The target is a DUF4186 domain-containing protein from Bacillota, or possibly one domain of it.

Target sequence: MNLTIYNNVINKLQKSKFRSSFKLKQKDIDYINEKGMSMIKRHAVDFINQKLAPANPENDGKQTPMKNHPVFIAMHACACCCRTCLYKWHKIPMNKELTKDEKNYIYGLLIYWIILEYKKHL

The binder is a 67-residue miniprotein that starts as: NYTVPEARRTAEFLIDLFESINPDSTKVRVRYYKRGGRLVADVNFLNKATGVRERLVFIIDLKPSEQ

Folding the sequences together gives this model.
């Protein structure tokens, strides 16, 4: 994993008014603290596999009822909320199941974004 | 502001998240020290893409009673 790559991508995303509007608030930090790190990691993996990984996840381009979840916020901030966004912002091909490397890239970016946002609350 | 145990647990939490994005996280090393009323968690890790060690620092404000 190369932090320079993630930092460059996040800097690019921060130039977007829409993407830069997503932030973790203290209540999100409190949620992370309450649920623990294993839950946050598990949720990130689950959301990637369930919402993004299929070649054509057409029937659920919509958010789950848990719309204030820190991982969902990270997905929107990082333009990893749908396959169209993954293609547009990250050049990940549509209509093909995500590869292991693509899943790892998305996971790393989401978690790194969460770390940076958490850091702002220290 | 944090107590020292709270700051340590918080740093450990963030480091564990960081290690999860590096599957070969066995190369992560951490030093803890106090400076200027803050707990510093100085994280050194191997960048597997470049083979070079890099640094990530967490600085956590402590309660006045912890200084």
């Amino acid at each position: 994993m190369n932090l320079t790559i993630y930092n460059n991508v996040i800097n690019k995303l921060q130039k977007s008014k829409f993407r830069s509007s997503f932030k973790l608030k203290q209540k999100d930090i409190d949620y992370i603290n309450e649920k623990g790190m294993s839950m946050i990691k598990r949720h990130a993996v689950d959301f990637i596999n369930q919402k993004l990984a299929p070649a054509n996840p057409e029937n659920d381009g919509k958010q789950t009822p848990m719309k204030n979840h820190p991982v969902f916020i990270a997905m929107h901030a990082c333009a990893c909320c749908c396959r169209t966004c993954l293609y547009k912002w990250h050049k990940i091909p549509m209509n093909k199941e995500l590869t292991k490397d693509e899943k790892n890239y998305i996971y790393g970016l989401l978690i790194y974004w969460i770390i940076l946002e958490y850091k702002k609350h220290l | 502001n944090y107590t020292v145990p709270e700051a340590r647990r918080t740093a450990e939490f963030l480091i564990d998240l960081f290690e999860s994005i590096n599957p070969d996280s066995t190369k992560v090393r951490v030093r803890y020290y106090k400076r200027g009323g803050r707990l510093v968690a100085d994280v050194n890790f191997l960048n597997k893409a470049t083979g070079v060690r890099e640094r990530l620092v967490f600085i956590i404000d402590l309660k006045p009673s912890e200084q």

The site is a largely nonpolar surface formed by the target's N-terminal Met1 and Leu3, its helical Met37 and Lys41, and its C-terminal stretch from Tyr107 to Leu122. The binder meets it mainly with its first helix and third strand. Nothing here has been measured: all structures and effects on binding are computational predictions. Each variant makes substitutions in the baseline, the best binder so far, and is compared with it.

The first variant combines F13I and S20F in the binder's helix, where Phe13 rests against target Met37, and Ser20 touches and hydrogen-bonds to target Tyr107. The pair is predicted to weaken binding greatly and is discarded. No reliable bound structure emerges. Phenylalanine may be too bulky at position 20, and β-branched isoleucine may fit poorly at 13, but the effects cannot be separated.

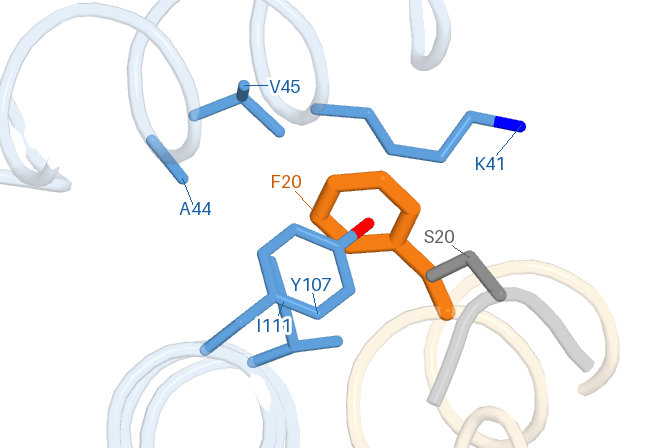
S20F is overlaid on the baseline pose near target Lys41, Tyr107 and Ile111, with the old side chain gray, the new one orange and target residues blue. Only one of the repeated predictions is pictured each time, with dashes for its possible hydrogen bonds; the description keeps to bonds found in a majority of the models.

N22L replaces a loop asparagine just past the binder's helix that has no consistent contact with the target. The modelled interaction gets much stronger, and this variant becomes the baseline. Leu22 lies against target Met1, while binder Glu54 gains contact with target Leu3. A nonpolar side chain here probably extends the interface over the target's hydrophobic N-terminus.

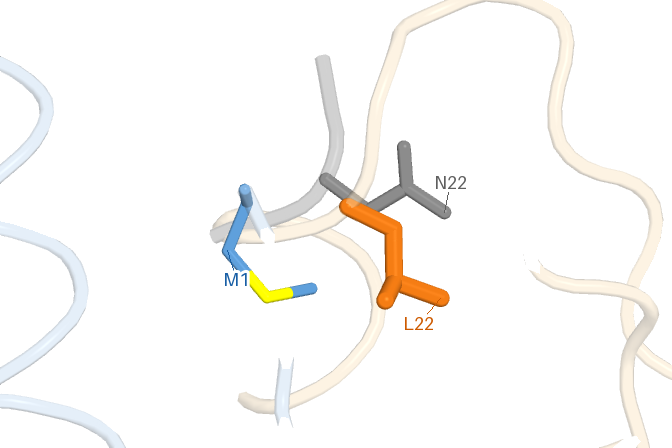
N22L is shown beside target Met1.

D16P changes a helical aspartate that forms a salt bridge with target Lys41. It is predicted to be severely damaging, so the baseline stands. The binder can no longer be placed with confidence. Proline lacks the amide hydrogen needed within a helix, and it probably distorts the segment that carries much of the interface.

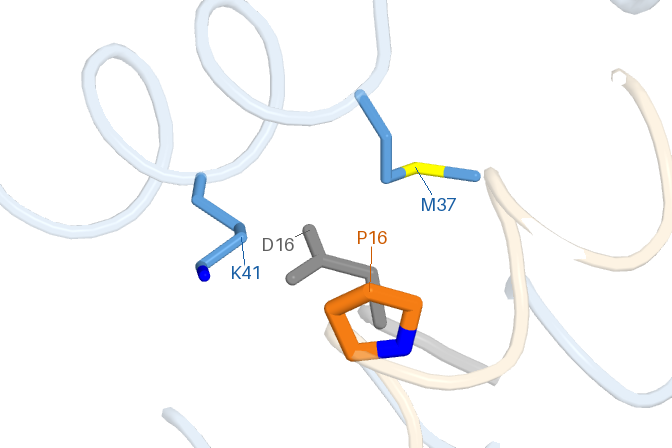
D16P is shown with target Met37 and Lys41.

In L17D, the substituted leucine reaches from the helix to target Met37, Lys41, Ile111 and Ile115. The variant comes out far behind in the prediction and is dropped. Its contacts are uncertain, but burying a carboxylate among mostly nonpolar side chains likely costs more than the nearby lysine can repay.

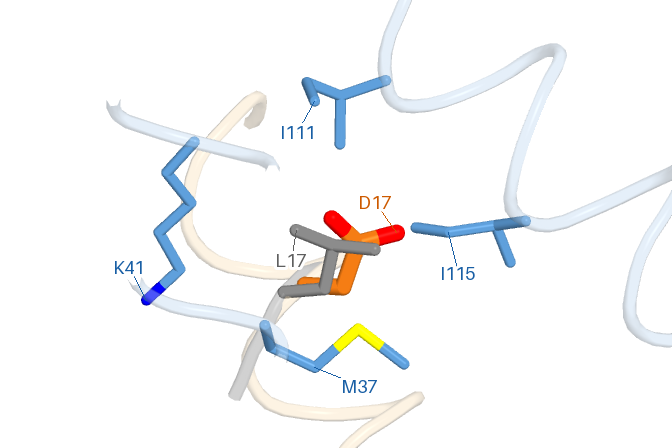
L17D is overlaid on the baseline pose among target Met37, Lys41, Ile111 and Ile115.

The next variant pairs L14H with I59S. The binder's helical Leu14 sits against target Tyr118 and Leu122, whereas Ile59, on its third strand, only grazes target Leu122. Together the substitutions are predicted to be highly deleterious, and neither is kept. No dependable complex is modelled. Polar histidine may spoil the hydrophobic packing, although serine could also destabilize the strand.

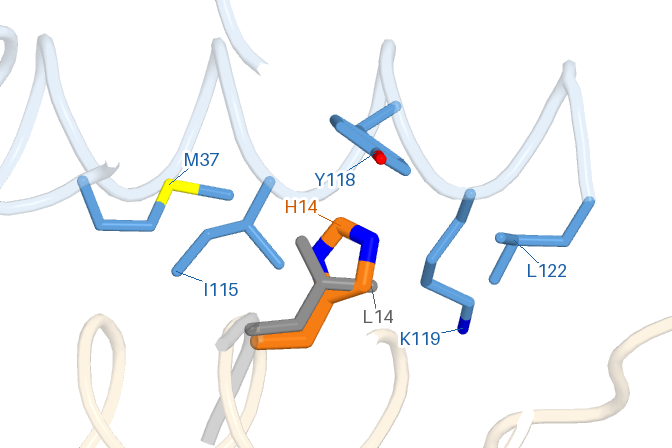
L14H is superimposed on the baseline pose near target Ile115, Tyr118 and Leu122.

F13W and I21R both alter the helix. Binder Phe13 contacts target Met37, and binder Ile21 nestles among target Tyr107, Gly108, Ile111 and Tyr112. The modelled interaction gets far weaker, leaving the baseline unchanged. Without a trustworthy structure, a plausible explanation is that arginine brings charge and length into a snug nonpolar recess, though the larger ring at 13 may contribute.

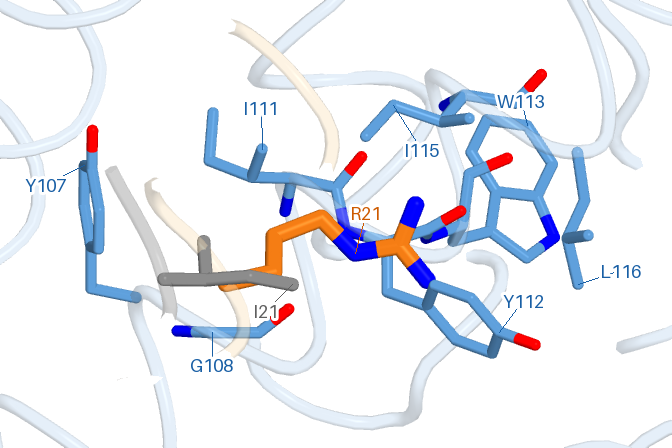
I21R is overlaid on the baseline pose beside target Tyr107, Gly108, Ile111 and Tyr112.

F13L and L17Q change two helical residues that share target Met37, with binder Leu17 also touching target Lys41, Ile111 and Ile115. This combination is predicted to weaken binding sharply and is rejected. The bound arrangement is again unresolved. Glutamine is uncharged, so polarity alone may be unwelcome at 17, but the simultaneous loss of the Phe13 ring prevents a firm conclusion.

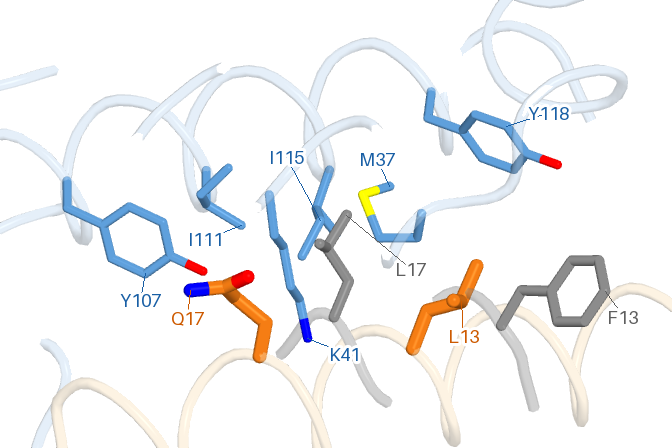
L17Q and F13L appear with target Met37, Lys41, Ile111, Ile115 and Tyr118.

S20R acts on a serine that, in this baseline, touches target Lys41 and hydrogen-bonds to target Tyr107. It is predicted to be very damaging, and serine stays. No convincing complex results. Arginine may be too large for the space, and it would bring a positive charge close to the target's lysine.

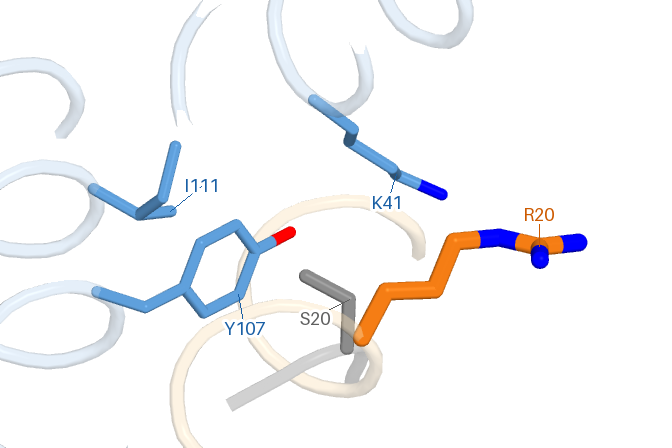
S20R is superimposed on the baseline pose near target Lys41, Tyr107 and Ile111.

D16G is combined with F45M. Binder Asp16 makes the salt bridge to target Lys41, and Phe45, on the binder's second strand, leans on target Leu3. The pair is predicted to be beneficial, and both substitutions enter the baseline. Gly16 and Met45 only brush target Met37 and Leu3, respectively, but binder Phe13 now reaches target Ile32 and Gly36, and binder Glu54 meets target Asn2. The binder may settle more closely against the site, although neither substitution can be credited alone. The salt bridge appears dispensable, which supports a backbone explanation for D16P.

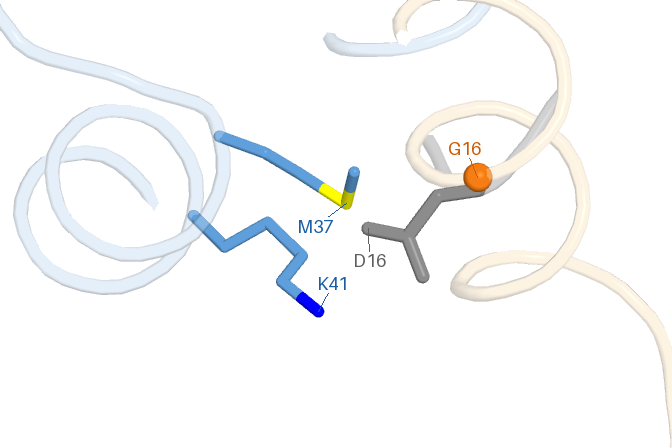
D16G is shown with target Met37 and Lys41.

F58Y adds a hydroxyl to a third-strand ring that lies against target Ile115 and Lys119. The variant comes out behind in the prediction and is set aside. Tyr58 keeps both contacts, but binder Glu54 loses its contact with target Asn2 and its hydrogen bond to the backbone of target Thr4. Accommodating the hydroxyl may shift the strand.

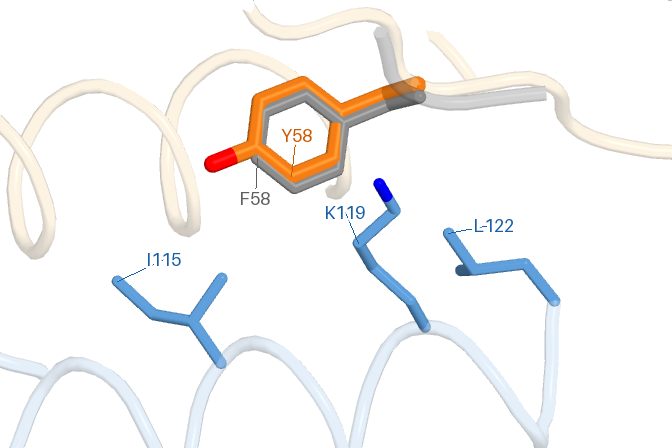
F58Y appears beside target Ile115, Lys119 and Leu122.

On the same strand, L56Q replaces a leucine in marginal contact with target Tyr112 and Lys119. The modelled interaction gets weaker, so leucine is retained. Gln56 forms a hydrogen bond to target Lys119, yet binder Leu17 loses contact with target Ile111, and binder Glu54 loses its bond to the backbone of target Thr4. The new polar contact apparently fails to offset these disturbances.

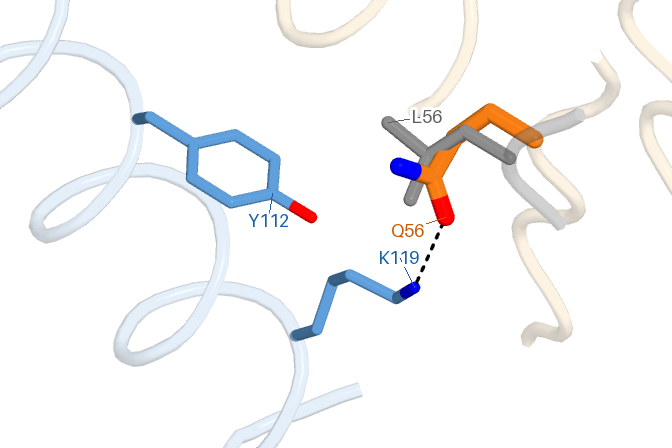
L56Q is shown with target Tyr112 and Lys119.

S20E puts an acidic residue in place of the serine that contacts target Lys41 and hydrogen-bonds to target Tyr107. It is predicted to be deleterious and is not kept. Glu20 forms a salt bridge with that lysine but gives up the tyrosine bond, while binder Met45 gains packing against target Leu3. Since long side chains of either charge fare worse than serine, small size probably matters here.

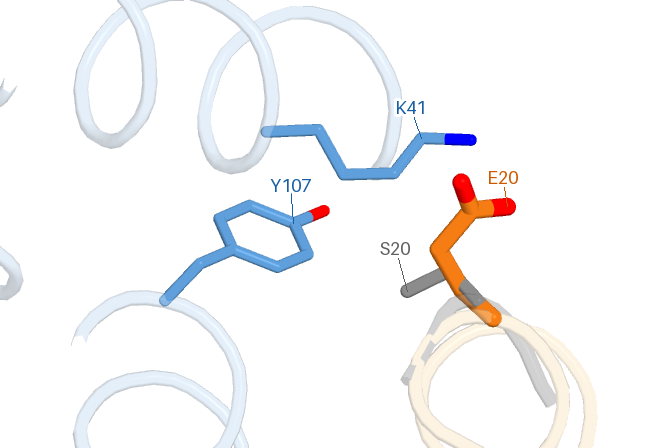
S20E appears with target Lys41 and Tyr107.

P23Y changes a loop proline that only skims target Met1. The substitution is predicted to weaken binding substantially, and proline remains. Tyr23 both lies against target Met1 and hydrogen-bonds to its backbone, so the contacts do not explain the result. Proline's rigidity may help to shape the binder's loop.

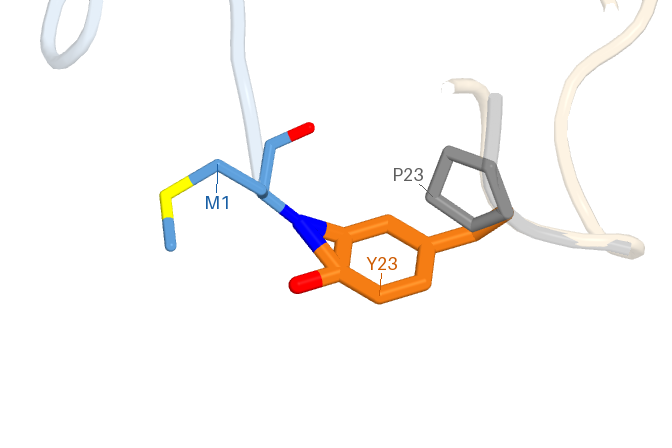
P23Y is shown beside target Met1.

I60F enlarges a third-strand side chain that rests on target Leu122. It is predicted to be neutral, and the baseline keeps isoleucine. Phe60 holds the same contact, while binder Phe13 gains target Tyr118 and binder Met45 gains target Leu3, without net benefit. This edge of the interface seems to have room for either hydrophobic shape.

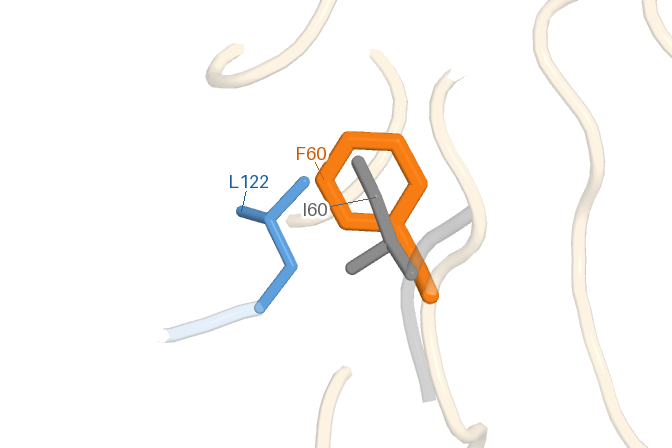
I60F is shown next to target Leu122.

L14W and I59V revisit the helical leucine that contacts target Tyr118 and Leu122 and the strand isoleucine that grazes the latter. The variant comes out far behind in the prediction and is discarded. Its binding geometry is uncertain. Valine is a conservative replacement, so crowding by tryptophan is the likelier cause, though the pairing leaves this unproven.

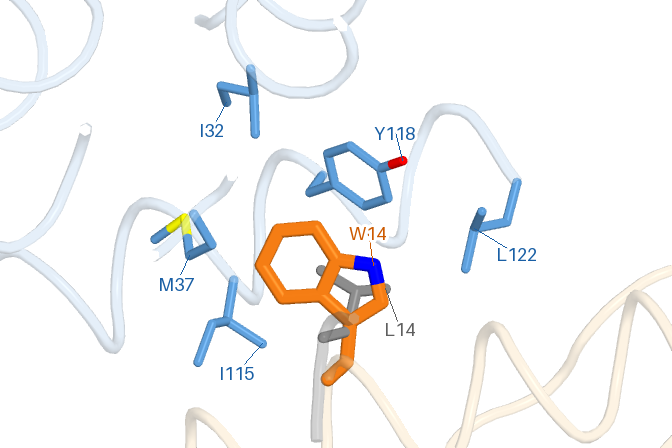
L14W is overlaid on the baseline pose near target Met37, Ile115, Tyr118 and Leu122.

L14F is next paired with F58Q. Binder Leu14 covers target Tyr118 and Leu122, and binder Phe58 covers the adjoining target Ile115 and Lys119. The modelled interaction gets much weaker, and neither substitution is retained. No reliable placement is found. A rigid ring may fit poorly at 14, glutamine may deprive the target's helix of nonpolar cover at 58, or both.

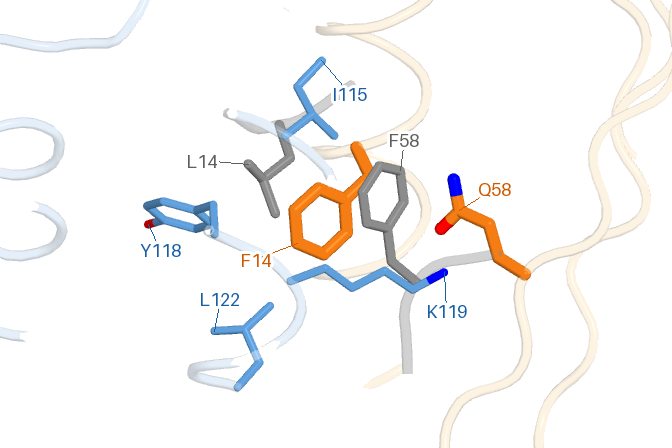
L14F and F58Q appear with target Ile115, Tyr118, Lys119 and Leu122.

G16Q restores a side chain where the binder's glycine scarcely reaches target Met37. It is predicted to be tolerated, with no clear gain, so glycine stays. Gln16 packs against that methionine, while binder Ser20 loses its hydrogen bond to target Tyr107. These changes may cancel, or the bond may matter less than serine's small size.

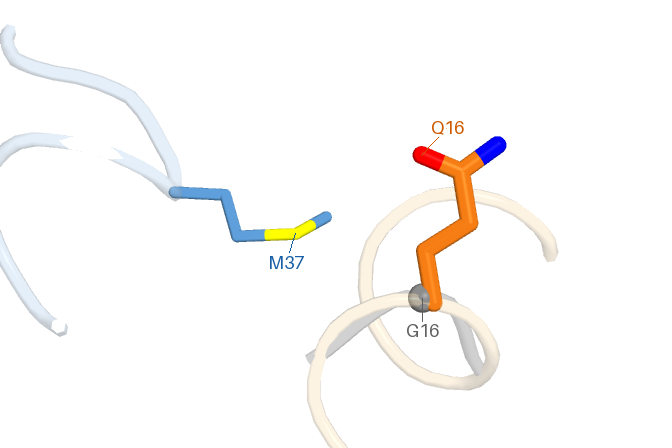
G16Q is shown beside target Met37.

F18L trims a helical residue that now contacts target Leu3, Tyr112 and Ile115. It is predicted to strengthen binding and joins the baseline. Leu18 keeps target Leu3 and Ile115 but gives up Tyr112. Elsewhere, binder Phe13, Ile21 and Met45 gain contacts with target Tyr118, Tyr6 and Leu3, respectively. The smaller hydrophobic side chain probably lets its neighbours seat more closely.

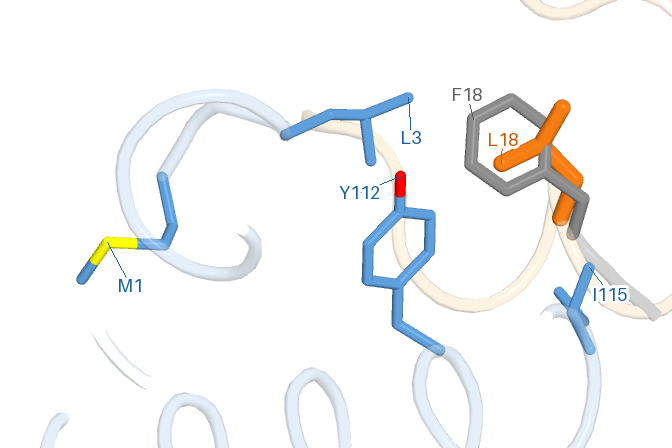
F18L appears among target Met1, Leu3, Tyr112 and Ile115.

V57D alters a third-strand valine whose backbone hydrogen-bonds to target Lys119. The variant comes out about level in the prediction and is not adopted. Asp57 preserves the backbone bond and adds a salt bridge to the same lysine. The attraction may be offset by the cost of stripping water from the two charges.

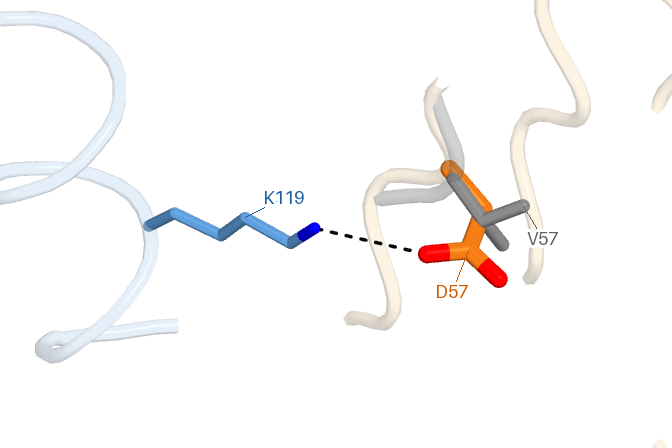
V57D is shown with target Lys119.

The best design overall carries D16G, F18L, N22L and F45M. It comes out far ahead of the start in the prediction, and its interface is modelled with confidence.

Final sequence: NYTVPEARRTAEFLIGLLESILPDSTKVRVRYYKRGGRLVADVNMLNKATGVRERLVFIIDLKPSEQ

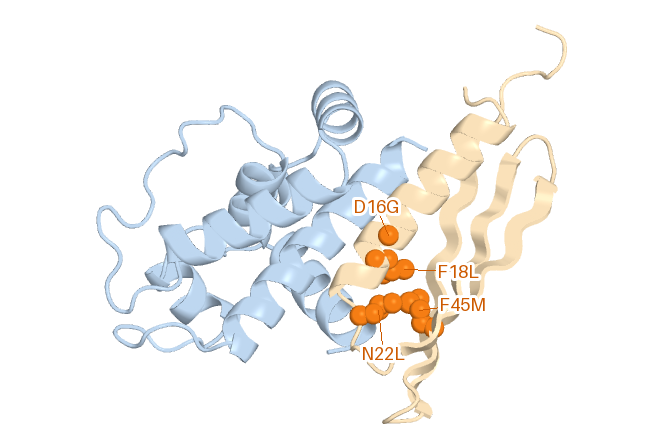
The final complex is shown with the target pale blue, the binder pale orange and the side chains that differ from the start as orange spheres.

Against this target, the predictions favor a closely fitted hydrophobic face on the binder's helix. Leu17 lies among target Met37, Lys41, Ile111 and Ile115, and Ile21 fills the recess around target Gly108. Binder Phe13 spans target Ile32, Gly36, Met37 and Tyr118, beside binder Leu14 on target Tyr118 and Leu122. Leucine is preferred to phenylalanine at binder position 18 and to asparagine at 22, both finally meeting target Leu3. Position 20 favors a small serine, whereas 16 accepts glycine or glutamine.

On the binder's third strand, the predictions favor phenylalanine at 58 against target Ile115 and Lys119, leucine at 56, and either isoleucine or phenylalanine at 60. Hydrogen bonds complete the modelled interface, from binder Glu54 to target Leu3 and Thr4 and from the backbone of binder residue 57 to target Lys119.

The predictions disfavor proline within the binder's helix, a carboxylate at 17, long side chains at 20 and tyrosine in place of Pro23. Paired substitutions also caution against rings at 14 and charge at 21. Added salt bridges and hydrogen bonds at 20, 23, 56 and 57 bring no predicted gain, so the first priority is nonpolar side chains sized to fit the site.